Designing an antibody against ferrous iron transport protein A

The surface this antibody Fv covers on Corynebacterium ferrous iron transport protein A runs from the N-terminal strand, across an aspartate-rich loop, to a short helix and the loop beyond it. Every structure and every effect on binding described here is a computer prediction, not a measurement.

Target sequence: MIAILAEMEKGQRGRLDGIDHDNVSPECYRRFSQLGFREGCSIEITHHTAGGGVVVRVGSSRYALDAHTARAMRLQV

Starting antibody: VH: EVQLVESGGGLVQPKGSLKLSCAASGFSTKYISFNWVRQAPGKGLEWVARIQTKAKNYVTYYADSVKDRFTISRDDSQSMLYLQMNNLKTEDTAMYYCVRDIFNYWGQGTSVTVSS VL: DIQMTQSPASLSASVGETVTITCRASGNIKGYLAWFQQKQGKSPQLLVYNADLLRDGVPSRFSGSGSGTQYSLKINSLQPEDFGSYYCQHRSSYPYTFGGGTKLEIK

A model of the two together, with the target as the first chain:
Amino acid sequence: MIAILAEMEKGQRGRLDGIDHDNVSPECYRRFSQLGFREGCSIEITHHTAGGGVVVRVGSSRYALDAHTARAMRLQV
Amino acid sequence: EVQLVESGGGLVQPKGSLKLSCAASGFSTKYISFNWVRQAPGKGLEWVARIQTKAKNYVTYYADSVKDRFTISRDDSQSMLYLQMNNLKTEDTAMYYCVRDIFNYWGQGTSVTVSS
Amino acid sequence: DIQMTQSPASLSASVGETVTITCRASGNIKGYLAWFQQKQGKSPQLLVYNADLLRDGVPSRFSGSGSGTQYSLKINSLQPEDFGSYYCQHRSSYPYTFGGGTKLEIK
């Protein structure tokens, strides 16, 4: 089942299905790939932030994603 | 599992109309953009149209070859994508594919033949 | 509009060989390029996105490279299942144009 990152709850995890470039700039899309946001990578929601963003864990790193980015990321759960 | 199933293809005369459907299952469609891609017999792939999400106000984009004749639309409550094709031409003859936003999932296609 | 010129149009090779397919864009597409494989009678399948990232489950013998206007798909140690047609596609701007395709046939 594919879920949208922005709609997932704290503590949920999944594997990245893809990032919709309609909701992120081409430059941001490439930046996320360089940070390890690649198809199949494991992503865990640590908490939600004001304005609809989320903080996620990818490997040993944590990233704060704004609401637009969080709506663009799809995870296989 | 993720599935996209096209239907509504067939034989139609030039200047006729046809409406294609794509039924999506295995995911929520409301945050996902969709495309139509076509392939004429023995030819390569041609991107036809894209429709963005409700968050992007359902903005649509079209290839010049189909602009003003084709209309892409969606119904997220029914998990359906559509392609209304008007004023059809013989060069519109192709297999039509329903495709998710980043082209990672494709339907099996539905065949459209425009012939006198 | 950005046009994609793909070469060669056809290619014959033997199992075990290494082949390279190229795409040239008419303008800078900044690495927003994908590669697809299509077998006879089947829907296309995404192999590579963002120029050099393999889709999960794609064998490591496939690799993508390039920047700017010049991009390549390399297939090392060809296997019987690799024969078919290959297409590049850019996604840097609308319309999303495909290359003309490369038919990879067994020699």

H: and L: mark the antibody's heavy and light chains, and residues without a prefix belong to the target. Numbering is sequential along each chain. Each design is built on the running best and compared with it.

1. Problem: L:R91, in CDR-L3, rests against H21 in the aspartate-rich loop. What does L:R91Y do? Solution: The swap is predicted to be advantageous and gives a new running best. Tyrosine keeps the contact, and an aromatic ring may suit histidine better than a flexible, charged chain. Nearby, H:K56 replaces H:R50 as a salt-bridge partner of D22.

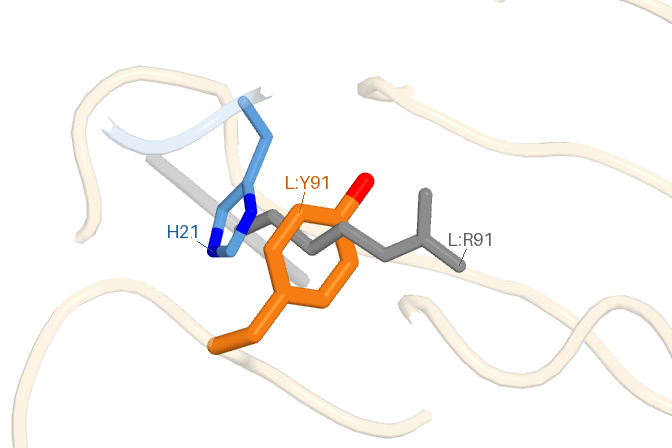
L:R91Y beside H21, with the old side chain gray, the new one orange and target residues blue. Each close-up shows one of several predicted models, with close polar atoms joined by dashes; only those that persist from model to model count as bonds in the text.

2. Problem: In CDR-H1, H:S28 grazes I2, while H:Y31 lies against I2 and I4 and hydrogen-bonds to E7. How does H:S28M/H:Y31R fare? Solution: The pair is predicted to be damaging. Methionine reaches M1, and arginine keeps I4 and forms a salt bridge with E7, but neither touches I2. Covering this hydrophobic strand may matter more than adding a charge pair.

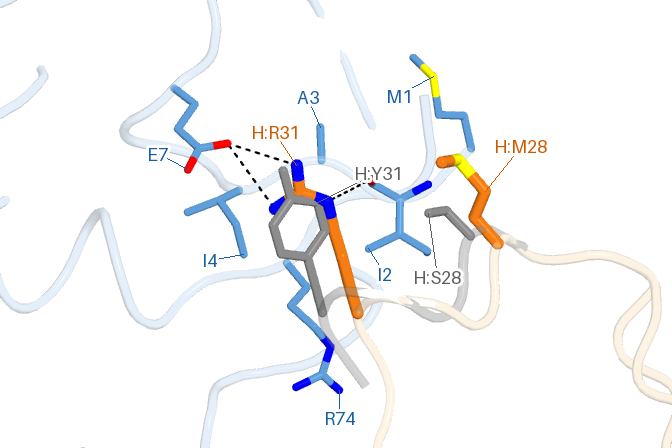
H:Y31R and H:S28M with M1, I2, A3, I4, E7 and R74.

3. Problem: H:S28 brushes I2, and L:Y32 in CDR-L1 sits against P26 at the start of the helix. What comes of H:S28T/L:Y32R? Solution: These swaps are predicted to be tolerated, with no clear change, and the running best stays. Threonine only skims M1 and I2. Arginine touches H21 and P26 and hydrogen-bonds to the backbone of H21 and V24, perhaps making up for the lost ring.

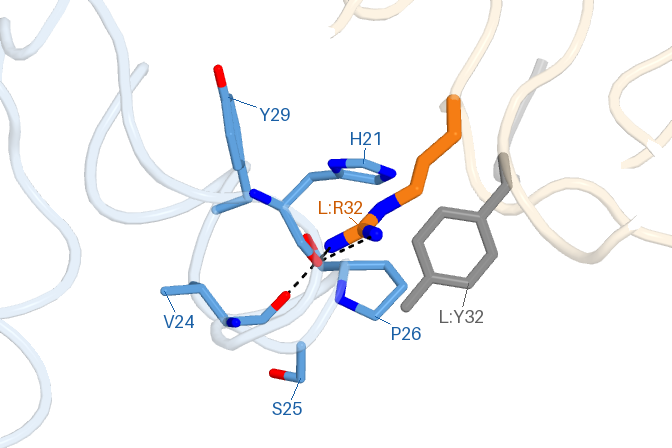
L:Y32R with H21, V24, S25, P26 and Y29.

4. Problem: What happens to the light contact between H:S28 and I2 with H:S28T alone? Solution: Again the swap is predicted to be tolerated, and it is not kept. Threonine nestles against M1 and I2 and hydrogen-bonds to the I2 backbone, but these extra contacts apparently add little.

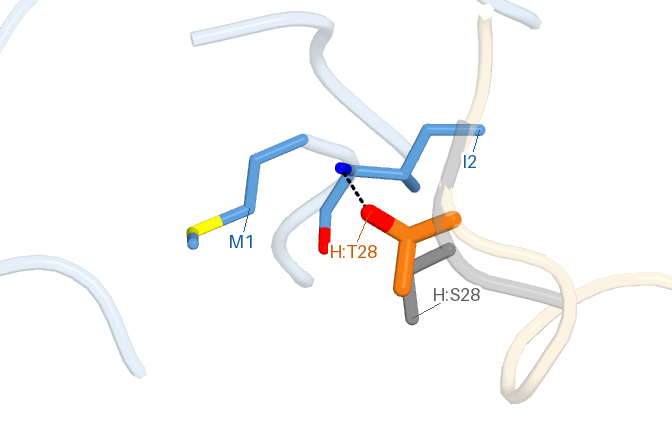
H:S28T beside M1 and I2.

5. Problem: L:R55, in CDR-L2, forms a salt bridge with E39 in the loop after the helix. What is the effect of L:R55Y? Solution: It is predicted to be severely damaging, and the antibody can no longer be placed reliably on the target. Tyrosine cannot balance the glutamate's charge, so this single swap suggests that the salt bridge is an anchor.

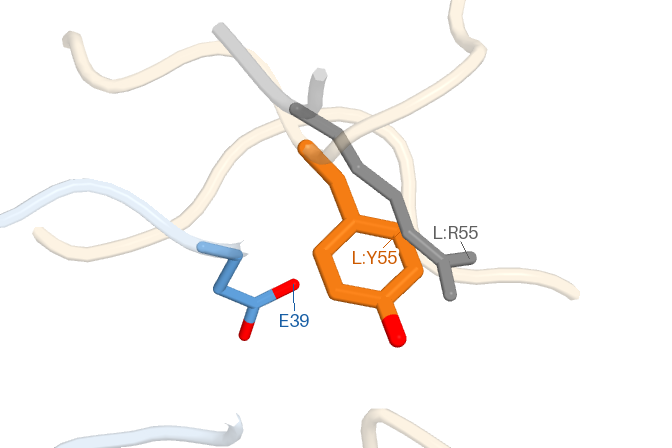
L:R55Y beside E39.

6. Problem: H:S28 grazes I2, H:K56 in CDR-H2 pairs with D20 and D22, and H:I102 in CDR-H3 leans on H21. Where does H:S28G/H:K56R/H:I102M lead? Solution: The trio is predicted to be tolerated, leaving the running best unchanged. Glycine and methionine keep the old contacts, while arginine turns to hydrogen-bond with N23. H:R50 regains D22, which may offset the lysine's lost salt bridges.

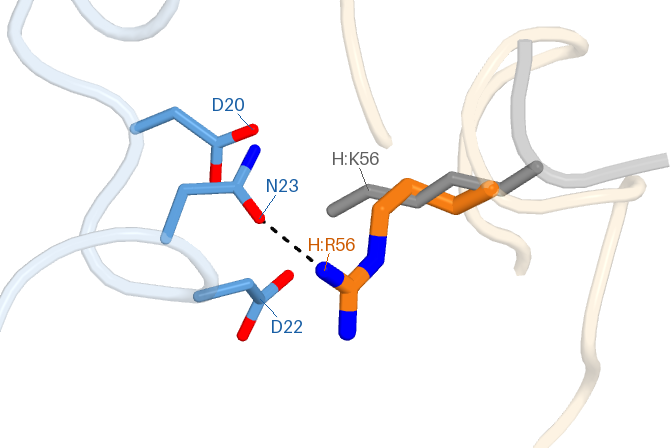
H:K56R with D20, D22 and N23.

7. Problem: H:Y31 contacts I2, I4 and E7, while in CDR-H3 H:D101 pairs with R74 and H:I102 touches H21. What about H:Y31H/H:D101L/H:I102K? Solution: Together they are predicted to be severely damaging, leaving no trustworthy binding arrangement. Removing an acid and adding a base makes CDR-H3 more positive near R74, which may be unfavorable, but no swap can be singled out.

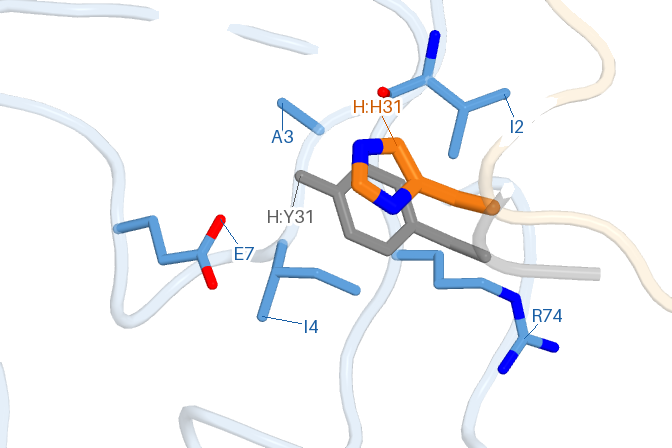
H:Y31H with I2, A3, I4, E7 and R74.

8. Problem: Framework residue L:Y49 lies against Y29, and in CDR-L2 L:D52 and L:R55 form salt bridges with R30 and E39. How does L:Y49S/L:D52R/L:R55P do? Solution: Here the swaps are predicted to be severely damaging, with no dependable model of the complex. Both charge pairs become impossible, and an arginine would face R30. Given design 5, losing L:R55 might be enough by itself.

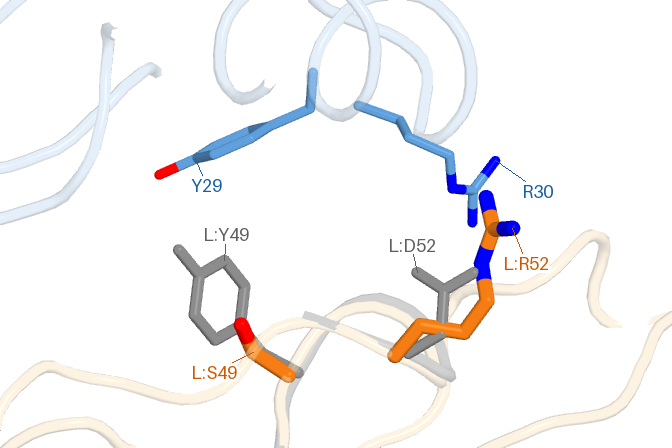
L:D52R and L:Y49S with Y29 and R30, overlaid on the earlier design's pose.

9. Problem: H:Y31 touches I2, I4 and E7, and H:Q52 in CDR-H2 hydrogen-bonds to D22. What does H:Y31H/H:Q52R bring? Solution: This pair is predicted to be advantageous and becomes the running best. Histidine gives up the E7 bond but lies along I2, A3 and I4, and H:S28 now hydrogen-bonds to the I2 backbone. Arginine forms salt bridges with D20 and D22, displacing H:K56 from D22. Strand coverage and charge matching may both help. Since H:Y31H also appears in design 7, the CDR-H3 swaps look the likelier culprits there.

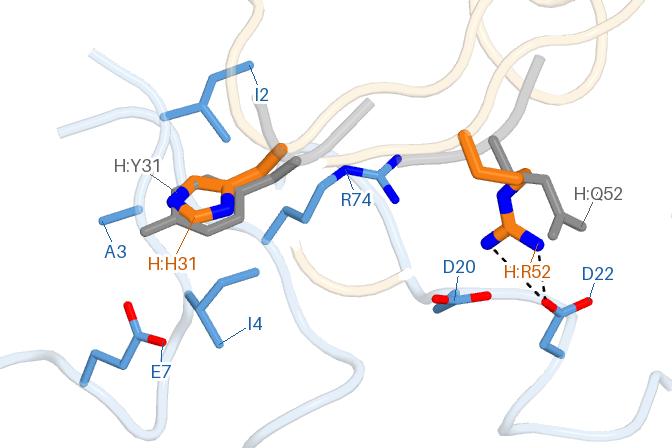
H:Y31H and H:Q52R with I2, A3, I4, E7, D20, D22 and R74.

10. Problem: H:S28 bonds to the I2 backbone, while L:L54 in CDR-L2 has no consistent partner. What follows from H:S28T/L:L54D? Solution: The design is predicted to be tolerated, about level with the running best, and is set aside. Threonine keeps the bond and adds M1. Aspartate only brushes R38, seemingly too loosely to matter.

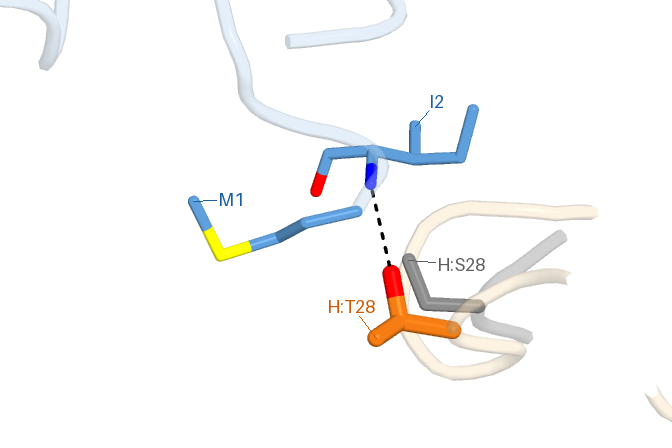
H:S28T beside M1 and I2.

11. Problem: L:Y49 and the CDR-L2 residue L:L53 both press against Y29 on the helix. What does L:Y49W/L:L53V change? Solution: Although both swaps are conservative, they are predicted to be severely damaging. Both new residues still touch Y29, and H:R100 comes close to the like-charged R74. These contacts do not explain so large a drop.

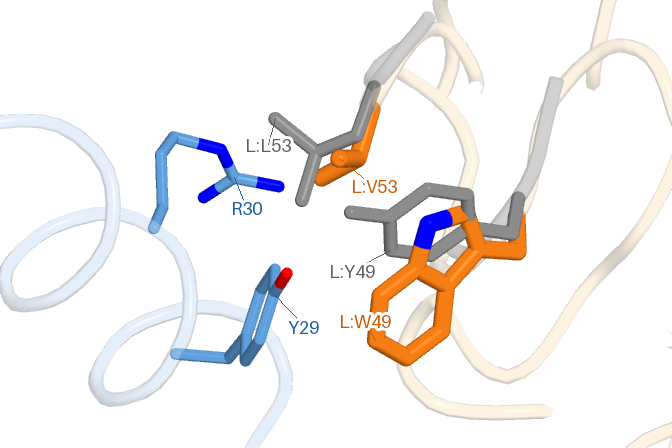
L:L53V and L:Y49W with Y29 and R30.

12. Problem: H:I102 leans on H21, L:Y49 lies against Y29, and L:L54 makes no regular contact. How does H:I102G/L:Y49R/L:L54D turn out? Solution: The combination is predicted to be strongly advantageous and takes over as the running best. Arginine both lies against Y29 and hydrogen-bonds to it, aspartate forms a salt bridge with R38, and H:R50 pairs with D22. Glycine lets go of H21, H:D101 loses R74, and H:R100 again nears R74. The new polar contacts plausibly outweigh these costs. L:L54D brings no gain in design 10, so it may depend on the accompanying swaps.

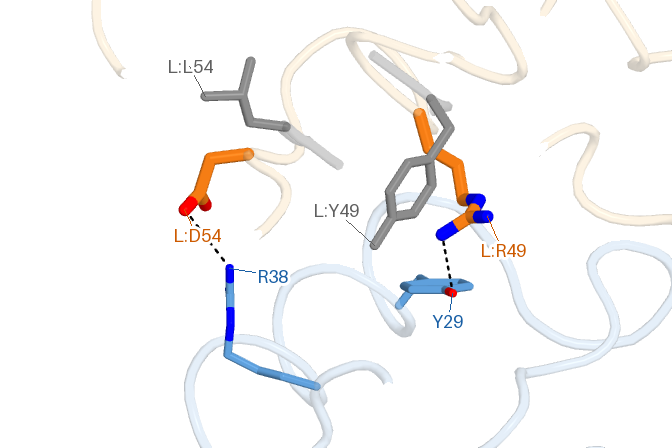
L:Y49R and L:L54D with Y29 and R38.

13. Problem: L:D52 forms a salt bridge with R30, and L:Y96 in CDR-L3 hydrogen-bonds to H21. What is the result of L:D52Y/L:Y96F? Solution: The two swaps are predicted to be damaging. Tyrosine merely rests against R30, and phenylalanine, lacking a hydroxyl, hardly reaches H21. Either lost polar interaction could be responsible.

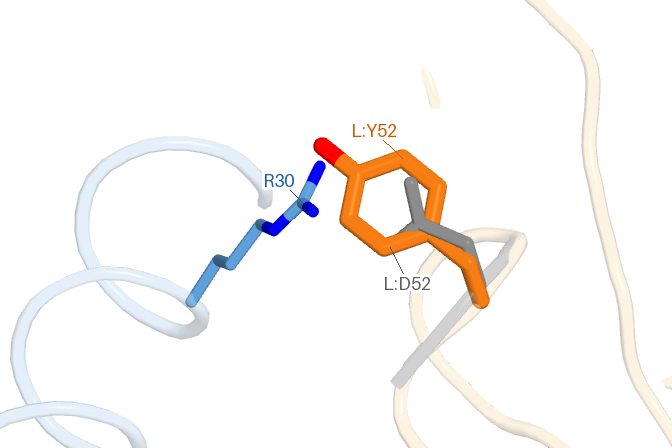
L:D52Y beside R30.

14. Problem: H:S28 bonds to the I2 backbone, L:Y32 covers P26, and L:R49 holds Y29. What happens with H:S28Y/L:Y32M/L:R49N? Solution: The set is predicted to be severely damaging, and no convincing complex emerges. Asparagine may be too short for Y29, or tyrosine too bulky beside the strand, and methionine's part is equally uncertain.

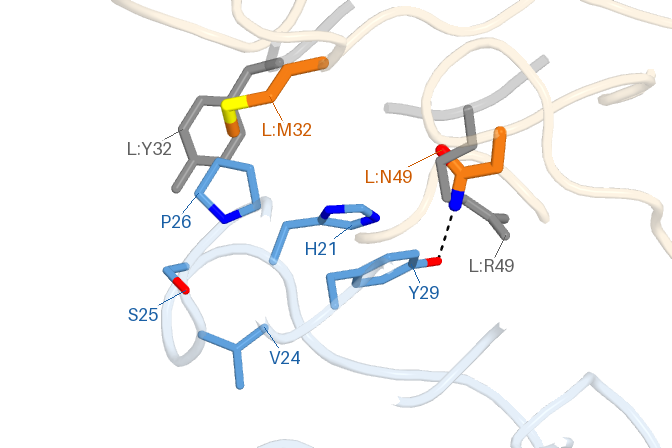
L:Y32M and L:R49N with H21, V24, S25, P26 and Y29.

15. Problem: H:I32 in CDR-H1 touches R74, H:Y105 in CDR-H3 has no stable partner, and L:Y94 in CDR-L3 skims D22. How does H:I32F/H:Y105D/L:Y94N compare? Solution: This design is predicted to be severely damaging. Phenylalanine reaches I2 as well as R74, while the other two make no lasting contact. H:S28 loses its backbone bond and H:H31 loses I2 and A3, so the larger ring may crowd its neighbors off the strand, though the other swaps could contribute.

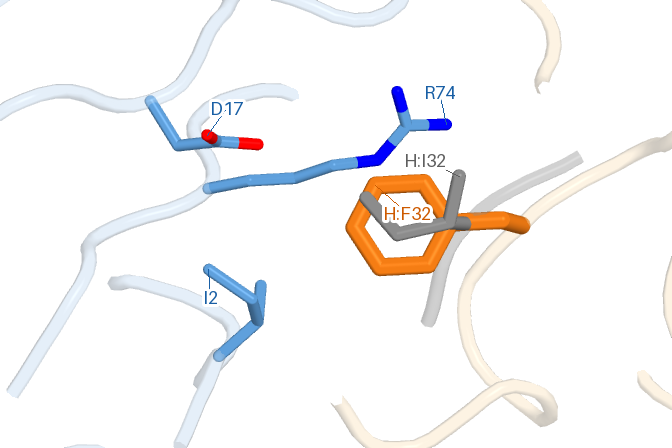
H:I32F with I2, D17 and R74.

16. Problem: H:S33 in CDR-H1 has no persistent contact in the running best, and L:Y94 skims D22. What does H:S33T/L:Y94H do? Solution: The pair is predicted to be advantageous and is kept. Neither new residue touches the target consistently, so the contacts offer no explanation.

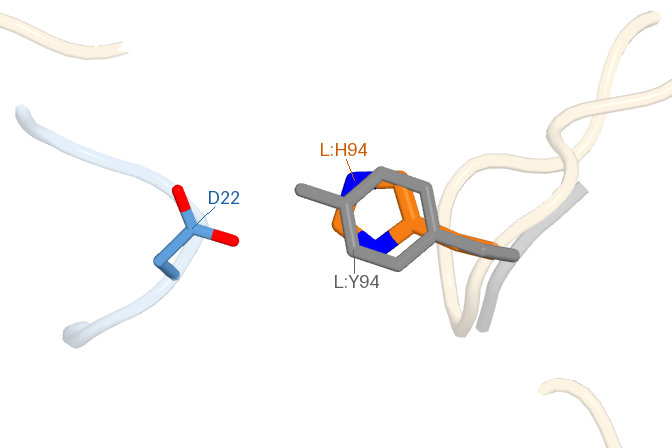
L:Y94H near D22.

Design 16 is the overall best, with far better predicted binding than the start. It carries H:Y31H/H:S33T/H:Q52R/H:I102G and L:Y49R/L:L54D/L:R91Y/L:Y94H.

Final antibody: VH: EVQLVESGGGLVQPKGSLKLSCAASGFSTKHITFNWVRQAPGKGLEWVARIRTKAKNYVTYYADSVKDRFTISRDDSQSMLYLQMNNLKTEDTAMYYCVRDGFNYWGQGTSVTVSS VL: DIQMTQSPASLSASVGETVTITCRASGNIKGYLAWFQQKQGKSPQLLVRNADLDRDGVPSRFSGSGSGTQYSLKINSLQPEDFGSYYCQHYSSHPYTFGGGTKLEIK

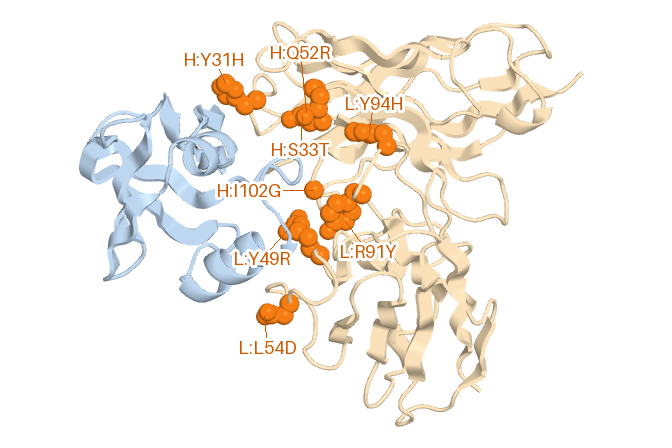
The whole final complex, with the target pale blue, the antibody pale orange and side chains that differ from the start as orange spheres.

So what does this target want? The predictions favor matched charges: arginines at H:50 and H:52 for the D20/D22 loop, arginine at L:55 for E39, and aspartates at L:52 and L:54 for R30 and R38. At L:49 they favor an arginine, which in the final model reaches both Y29 and E39. Around H21 they favor tyrosines, at L:91 for packing and L:96 for a hydrogen bond. Along the N-terminal strand they favor a small residue at H:28, a ring at H:31 and isoleucine at H:32.

The clearest thing to avoid is losing L:R55. Added bulk at H:28 or H:32, a more positive CDR-H3 and reshaping the hydrophobic contacts with Y29 also look risky, though that evidence comes only from combined swaps.